User: How can a nanobody grip a surface where greasy helical side chains lie among charged ones? My target is a carrier domain-containing protein from Nocardia.

Target: MTEHYGLTGTGPHTVDIDDSEAVLSVIEDQLGVGRPRPDLRMTDSIRDDIDLDSLSMMEALTRVEDEYRIELIDNPEIGEVVTVADLVALIQRVYRAAHPGSAGAEENS

Starting nanobody: QLQLVESGGGLVQAGGSMRLSCAASRNIDNYLMGWHRQAPGKQRELVAKIRGDTTDYADSVKGRFTISRDNTKNTVYLQMNSLKVEDTAVYYCAADKGGPWKVYWGQGTQVTVSS

Predicted structure:
Amino acid sequence: MTEHYGLTGTGPHTVDIDDSEAVLSVIEDQLGVGRPRPDLRMTDSIRDDIDLDSLSMMEALTRVEDEYRIELIDNPEIGEVVTVADLVALIQRVYRAAHPGSAGAEENS
Amino acid sequence: QLQLVESGGGLVQAGGSMRLSCAASRNIDNYLMGWHRQAPGKQRELVAKIRGDTTDYADSVKGRFTISRDNTKNTVYLQMNSLKVEDTAVYYCAADKGGPWKVYWGQGTQVTVSS
Repeated sequence: MTEHYGLTGTGPHTVDIDDSEAVLSVIEDQLGVGRPRPDLRMTDSIRDDIDLDSLSMMEALTRVEDEYRIELIDNPEIGEVVTVADLVALIQRVYRAAHPGSAGAEENS
Repeated sequence: QLQLVESGGGLVQAGGSMRLSCAASRNIDNYLMGWHRQAPGKQRELVAKIRGDTTDYADSVKGRFTISRDNTKNTVYLQMNSLKVEDTAVYYCAADKGGPWKVYWGQGTQVTVSS
């Protein structure tokens, strides 16, 4: 753990969950596995602006789960996602709940 | 609402064959239907899908697995041939619920391939 000091970009698992554009880029990467990488906007509709069926979208979601070490497929809120921004926000919320110390969240206790 | 019940799983030796069935509670003619699987410690992955006469398969099962449907029985099948130990997983029947991430899931059936 002495590597902590002087640390500069040393691990492949550096996550900036507060950077919404970084999260968007991860989503684009996982949707692009085995197909052209999409160029998404936060305002894009998942239903209307991404040409991918629900079964394939669910698989792409599992790749996002693996990237962030989170659980999304069984989260009932996934069914309420309408836009790319909604998906980004859900990922951020779930990540912070699963990794409370790493996201810088403050807790009284 | 659509209910899906899988059956046909169990233990099989490598190289063997097995057929999974997914009985739907109502007509499935206009649904995209498919199978996902989840091995211990791994993410759930899409195995095969069917809409009408059109099928698609994961590369890992192409040539070994066949998805089909019998609309008179509201049933989807997954014929699995040349089974490998890495095919060991819980297999879930799935149906498109009318939007992204909106999927009806069955409860799953265990397939165990022993060497």

Advisor: It has to cover nonpolar surface while leaving charges solvated or paired. Every structure and binding outcome here is computed rather than measured. Numbering runs sequentially along each chain, not by an antibody scheme, and residues are the binder's unless assigned to the target.

User: Is Lys49Phe expected to increase affinity?

Advisor: No, a decrease is expected. In CDR2, Lys49 forms a salt bridge with target Asp53 and a hydrogen bond with target Ser56. Phenylalanine can make neither, which may explain why no reliable pose emerges.

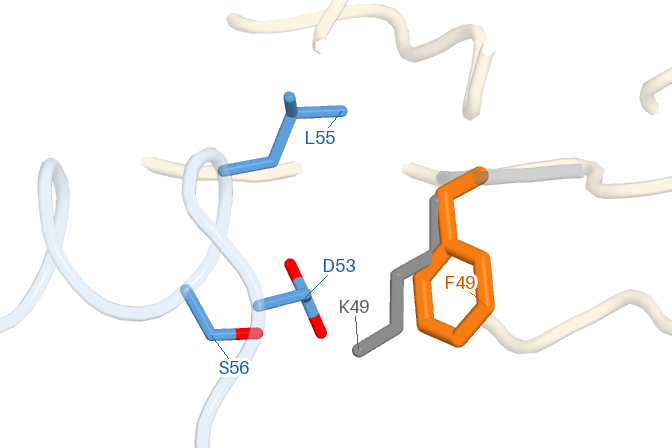
Lys49Phe overlaid on the parent's pose near target Asp53 and Ser56, with the old side chain gray, the new orange and target residues blue. Dashes in these pictures mark polar contacts in a single prediction; the text follows the consensus of the predictions, so the two can differ.

User: I claim Leu32Val, Gly34Phe, Gly99Tyr and Val103His together beat the parent. Agree?

Advisor: Disagree; predicted binding is far worse, with no dependable pose. The original residues lie against target Asp53, Ser54, Leu55 and Met58. Rings replacing glycines could crowd this patch, but no mutation is isolated.

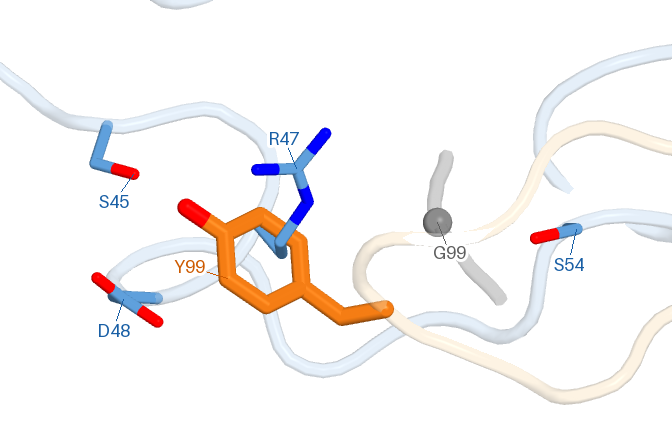
Gly99Tyr on the parent's pose, near target Arg47 and Ser54.

User: Is binding worse or better with Lys102His?

Advisor: Neither, in the prediction. This CDR3 position loses its contact with target Gly79, while neighbouring Trp101 picks it up amid other shifts, perhaps compensating. Lysine stays.

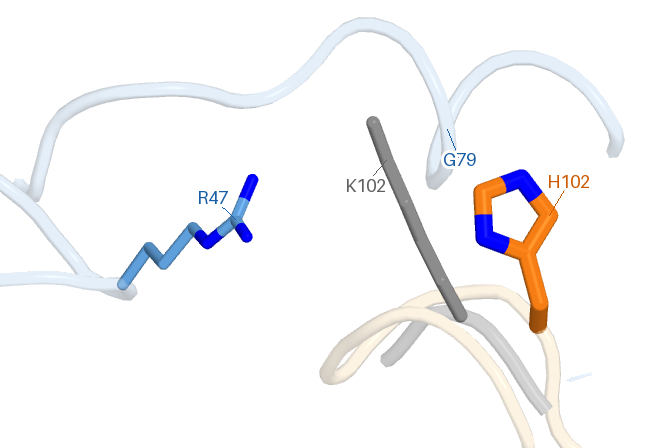
Lys102His near target Arg47 and Gly79.

User: Characterise the outcome of Trp101Leu.

Advisor: Greatly improved predicted binding, making this the parent. Tryptophan sits in a hydrophobic pocket of target Ile46, Met57, Leu61, Ile78, Val81 and Leu87. Leucine gives up target Leu61 and Leu87 but adds Met58. Its smaller, branched shape may fit more comfortably.

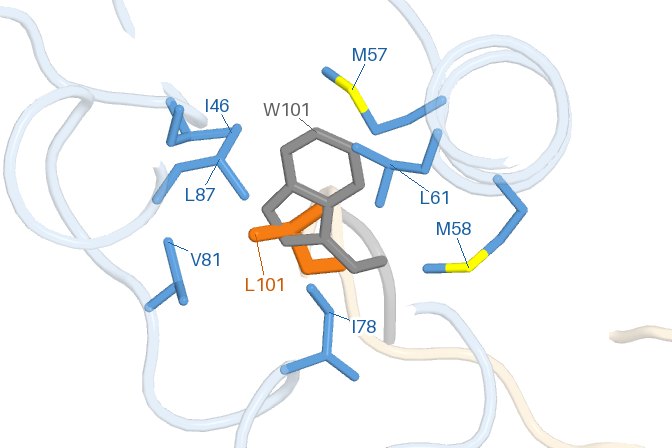
Trp101Leu among target Ile46, Met57, Met58 and Ile78.

User: Does it bind better with Gly98Asp?

Advisor: No, it is modelled as about the same. Either residue hydrogen-bonds to target Arg47 through its backbone, which needs no particular side chain. The parent stands.

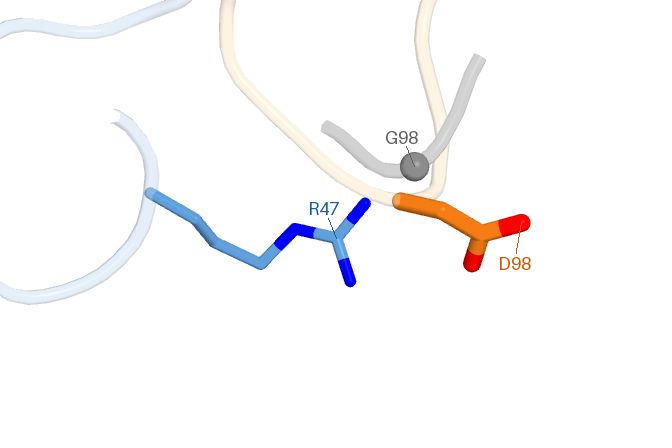
Gly98Asp beside target Arg47.

User: Would ordering Arg51Glu, Gly99Tyr, Leu101Trp and Lys102Tyr together give me a better binder?

Advisor: No, a far worse one is predicted, without a trustworthy pose. Restoring tryptophan undoes the pocket improvement, and Tyr99 may crowd target Arg47 and Ser54, though the blame cannot be divided.

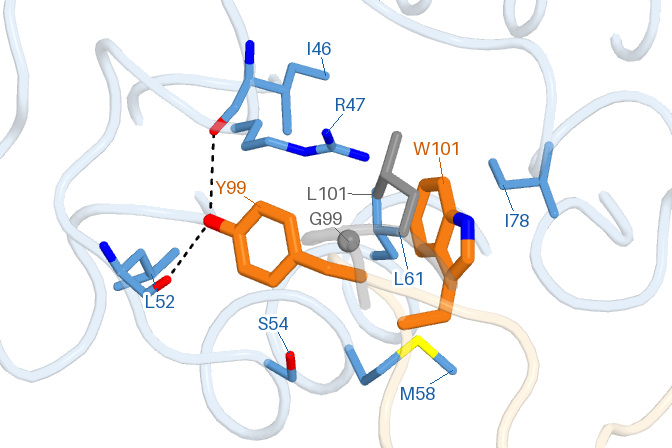
Leu101Trp and Gly99Tyr near target Ile46, Arg47 and Ser54.

User: Are Ile28Val, Gly99Ser, Leu101Trp and Lys102Ala together expected to increase affinity?

Advisor: No, a large decrease is expected, and the pose is uncertain. Ile28 has no steady contact to lose, so suspicion falls on CDR3, where the pocket leucine and two nearby residues change at once.

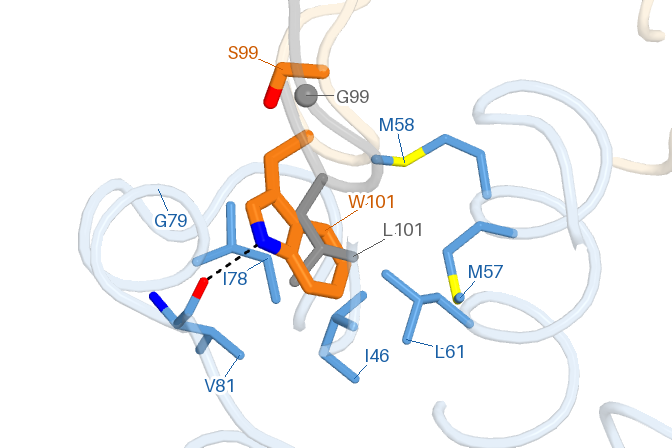
Leu101Trp and Gly99Ser with target Met57, Ile78 and Val81.

User: I claim Tyr31Thr, Arg51Glu, Lys97Ala and Pro100Gly together beat the parent. Agree?

Advisor: Agree; it is predicted to bind better and becomes the parent. Pro100 rests against target Ile46 and Arg47, whereas glycine makes a backbone hydrogen bond to that arginine. Elsewhere, Asp96 gains a salt bridge to target Arg47, Gln43 hydrogen-bonds to target Asp66, and Leu101 reaches target Leu61. A more flexible loop may settle better, but the other three mutations, though lacking steady contacts, could contribute.

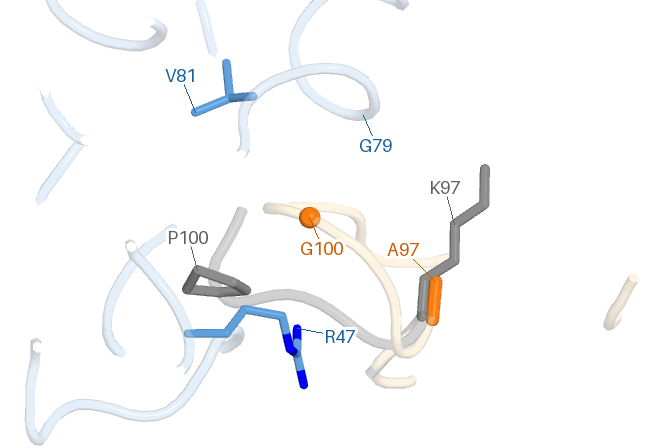
Pro100Gly and Lys97Ala near target Arg47 and Gly79, with the old binder overlaid on the new pose.

User: Is binding worse or better with Gly98Asp on this parent?

Advisor: Better, by prediction, and it is carried forward. Gly98 now only grazes target Arg47, and aspartate restores the backbone hydrogen bond. However, Asp96 and Gly100 lose their bonds to that arginine, and Leu101 loses a backbone bond to target Val81, so contacts alone don't explain the gain. The mutation's effect evidently depends on the surrounding sequence.

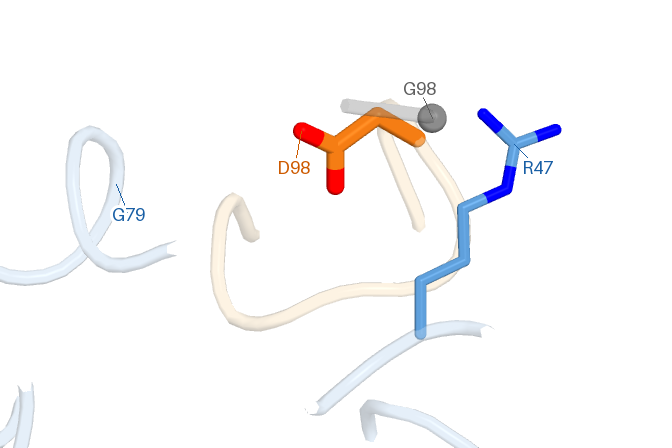
Gly98Asp near target Arg47 and Gly79.

User: Characterise the outcome of Leu101Trp alone.

Advisor: Impaired binding is predicted. Tryptophan touches the same pocket residues and even adds a hydrogen bond to the backbone of target Val81. Fit seems to matter more than that bond, and leucine stays.

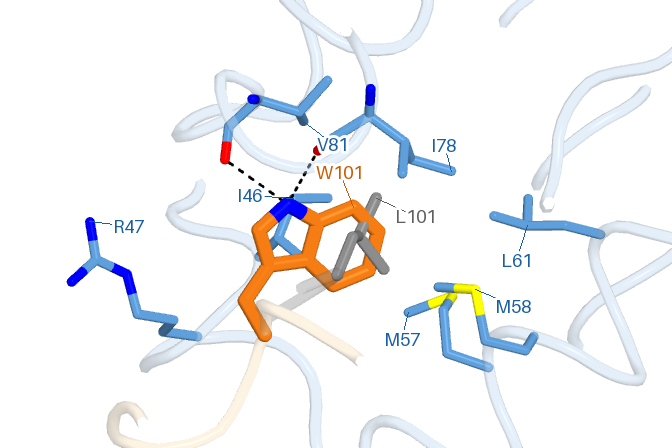
Leu101Trp among target Met57, Met58, Leu61 and Val81.

User: Does it bind better with Lys102Thr?

Advisor: No, it is computed to bind worse. Lysine lies against target Gly79, while threonine only brushes target Ile78 and Gly79, perhaps for lack of reach. Asp96 regains its salt bridge to target Arg47 without rescuing the variant.

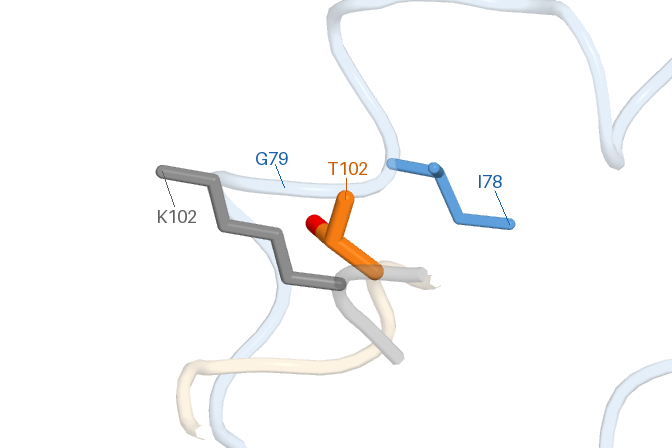
Lys102Thr beside target Ile78 and Gly79.

User: Would ordering Lys49His, Ala94Phe, Gly99His and Val103Leu together give me a better binder?

Advisor: No, a far worse one is expected, with no convincing pose. Histidine is a poor substitute in the salt bridge to target Asp53, and enlarging Ala94 and Val103 may crowd target Leu55. Any of the four could contribute.

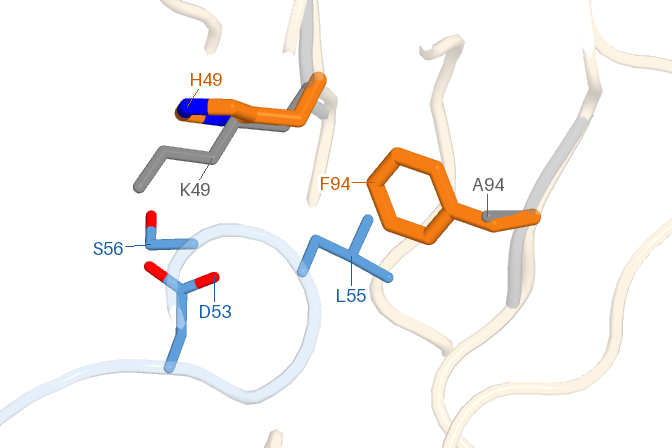
Lys49His and Ala94Phe on the parent's pose, near target Asp53 and Leu55.

User: Is Gly100Tyr expected to increase affinity?

Advisor: No, a decrease is expected. Where glycine makes little contact, tyrosine covers target Ile46, Arg47, Asp53 and Ser54 and hydrogen-bonds to the backbone of target Leu52. But Leu101 loses target Ile46, Leu61 and Val81, suggesting that the ring draws it partly out of the pocket.

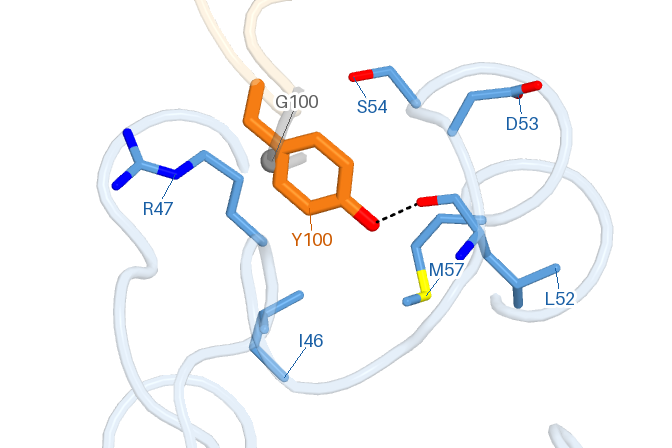
Gly100Tyr near target Ile46, Arg47, Leu52 and Ser54.

User: I claim Asp96Phe beats the parent. Agree?

Advisor: Disagree; modelled binding is far worse, and no clear pose forms. Asp96 hydrogen-bonds to target Ser54. A bulky nonpolar ring cannot, and may obstruct the approach.

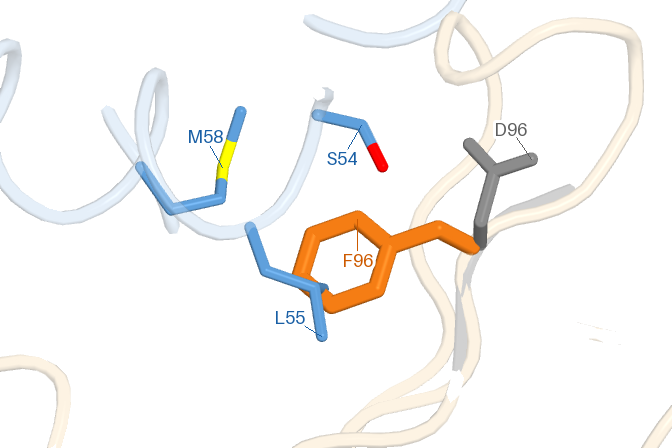
Asp96Phe on the parent's pose, near target Ser54 and Leu55.

User: Is binding worse or better with Lys49Leu, Gly100Ala, Leu101Glu and Lys102Arg together?

Advisor: Far worse, by prediction, with no reliable placement. Losing the salt bridge to target Asp53 and putting a carboxylate in the hydrophobic pocket are both plausible causes.

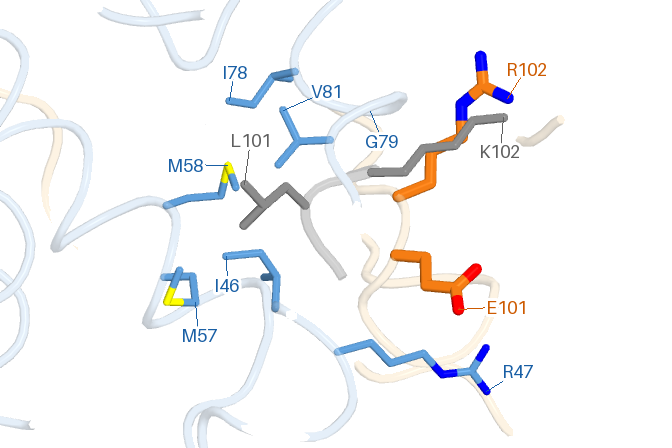
Leu101Glu and Lys102Arg on the parent's pose, near target Met57, Ile78 and Gly79.

User: Characterise the outcome of Leu32Tyr.

Advisor: Severely impaired predicted binding, with an uncertain pose. In CDR1, Leu32 nestles against target Asp53 and Leu55, where a longer, rigid ring probably lacks room.

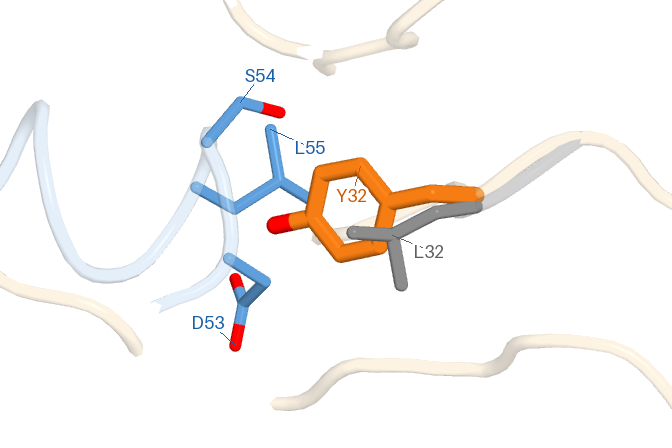
Leu32Tyr on the parent's pose, beside target Asp53 and Leu55.

User: Does it bind better with Gly100Met, Leu101Tyr, Lys102Leu and Val103Ile together?

Advisor: No, it is predicted to bind far worse. Tyr101 trades target Leu61, Ile78 and Val81 for Arg47 and Ser54, suggesting a shallower seat. Leu102 loses target Gly79 and Ile103 loses target Ser54, so several changes may matter.

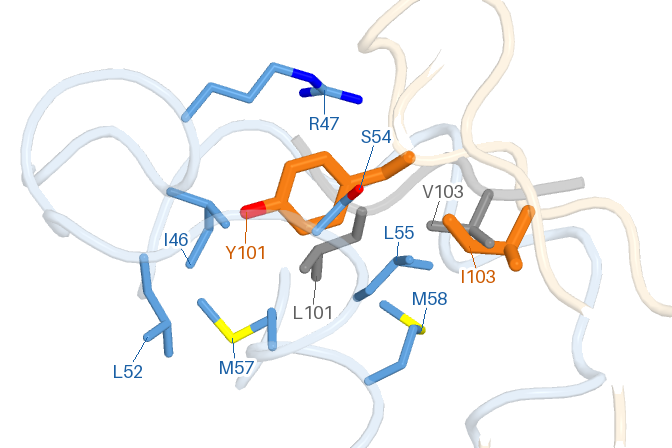
Leu101Tyr and Val103Ile near target Arg47, Ser54 and Met58.

User: Would ordering Lys102Tyr give me a better binder?

Advisor: No, a worse one is expected. Tyrosine keeps the contact with target Gly79, and polar bonds appear elsewhere, but Leu101 loses target Leu61. Poorer pocket seating is possible, though the contacts don't settle it.

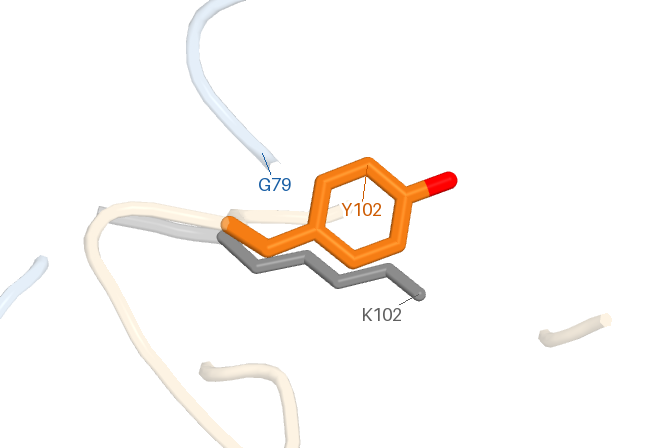
Lys102Tyr beside target Gly79.

User: Which design is best overall?

Advisor: The one carrying Tyr31Thr, Arg51Glu, Lys97Ala, Gly98Asp, Pro100Gly and Trp101Leu. It is predicted to bind far better than the start, with a confidently modelled interface.

Final nanobody: QLQLVESGGGLVQAGGSMRLSCAASRNIDNTLMGWHRQAPGKQRELVAKIEGDTTDYADSVKGRFTISRDNTKNTVYLQMNSLKVEDTAVYYCAADADGGLKVYWGQGTQVTVSS

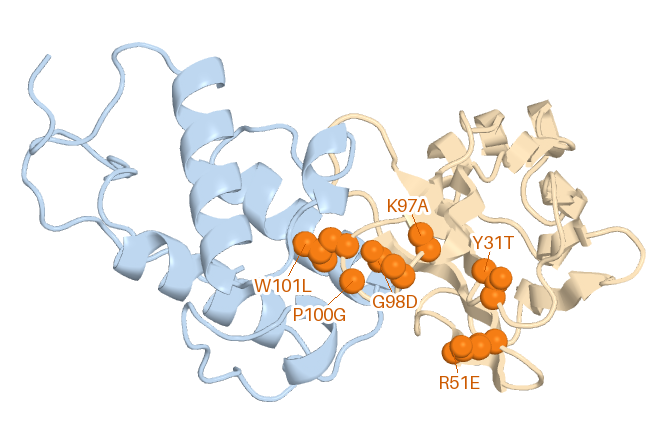
The final complex, with the target pale blue, the binder pale orange and side chains that differ from the start as orange spheres.

User: What does this target want from a binder?

Advisor: The predictions favor leucine over tryptophan at 101 in the hydrophobic pocket, flanked by a small Gly100 and a long Lys102, with Asp98 helping in that setting. They favor polar partners from Lys49 for target Asp53 and Ser56, and from Asp96 for target Ser54. Compact nonpolar Leu32, Ala94 and Val103 surround target Leu55. Framework residues His36, Gln43, Arg44, Leu46 and Trp105 extend the interface, though no variant tests them.

They disfavor aromatic replacements at 32, 49, 96 and 100. Gly99 is prudently kept, although it changes only alongside other mutations. Above all, they caution against adding contacts at the expense of Leu101's seat in the pocket.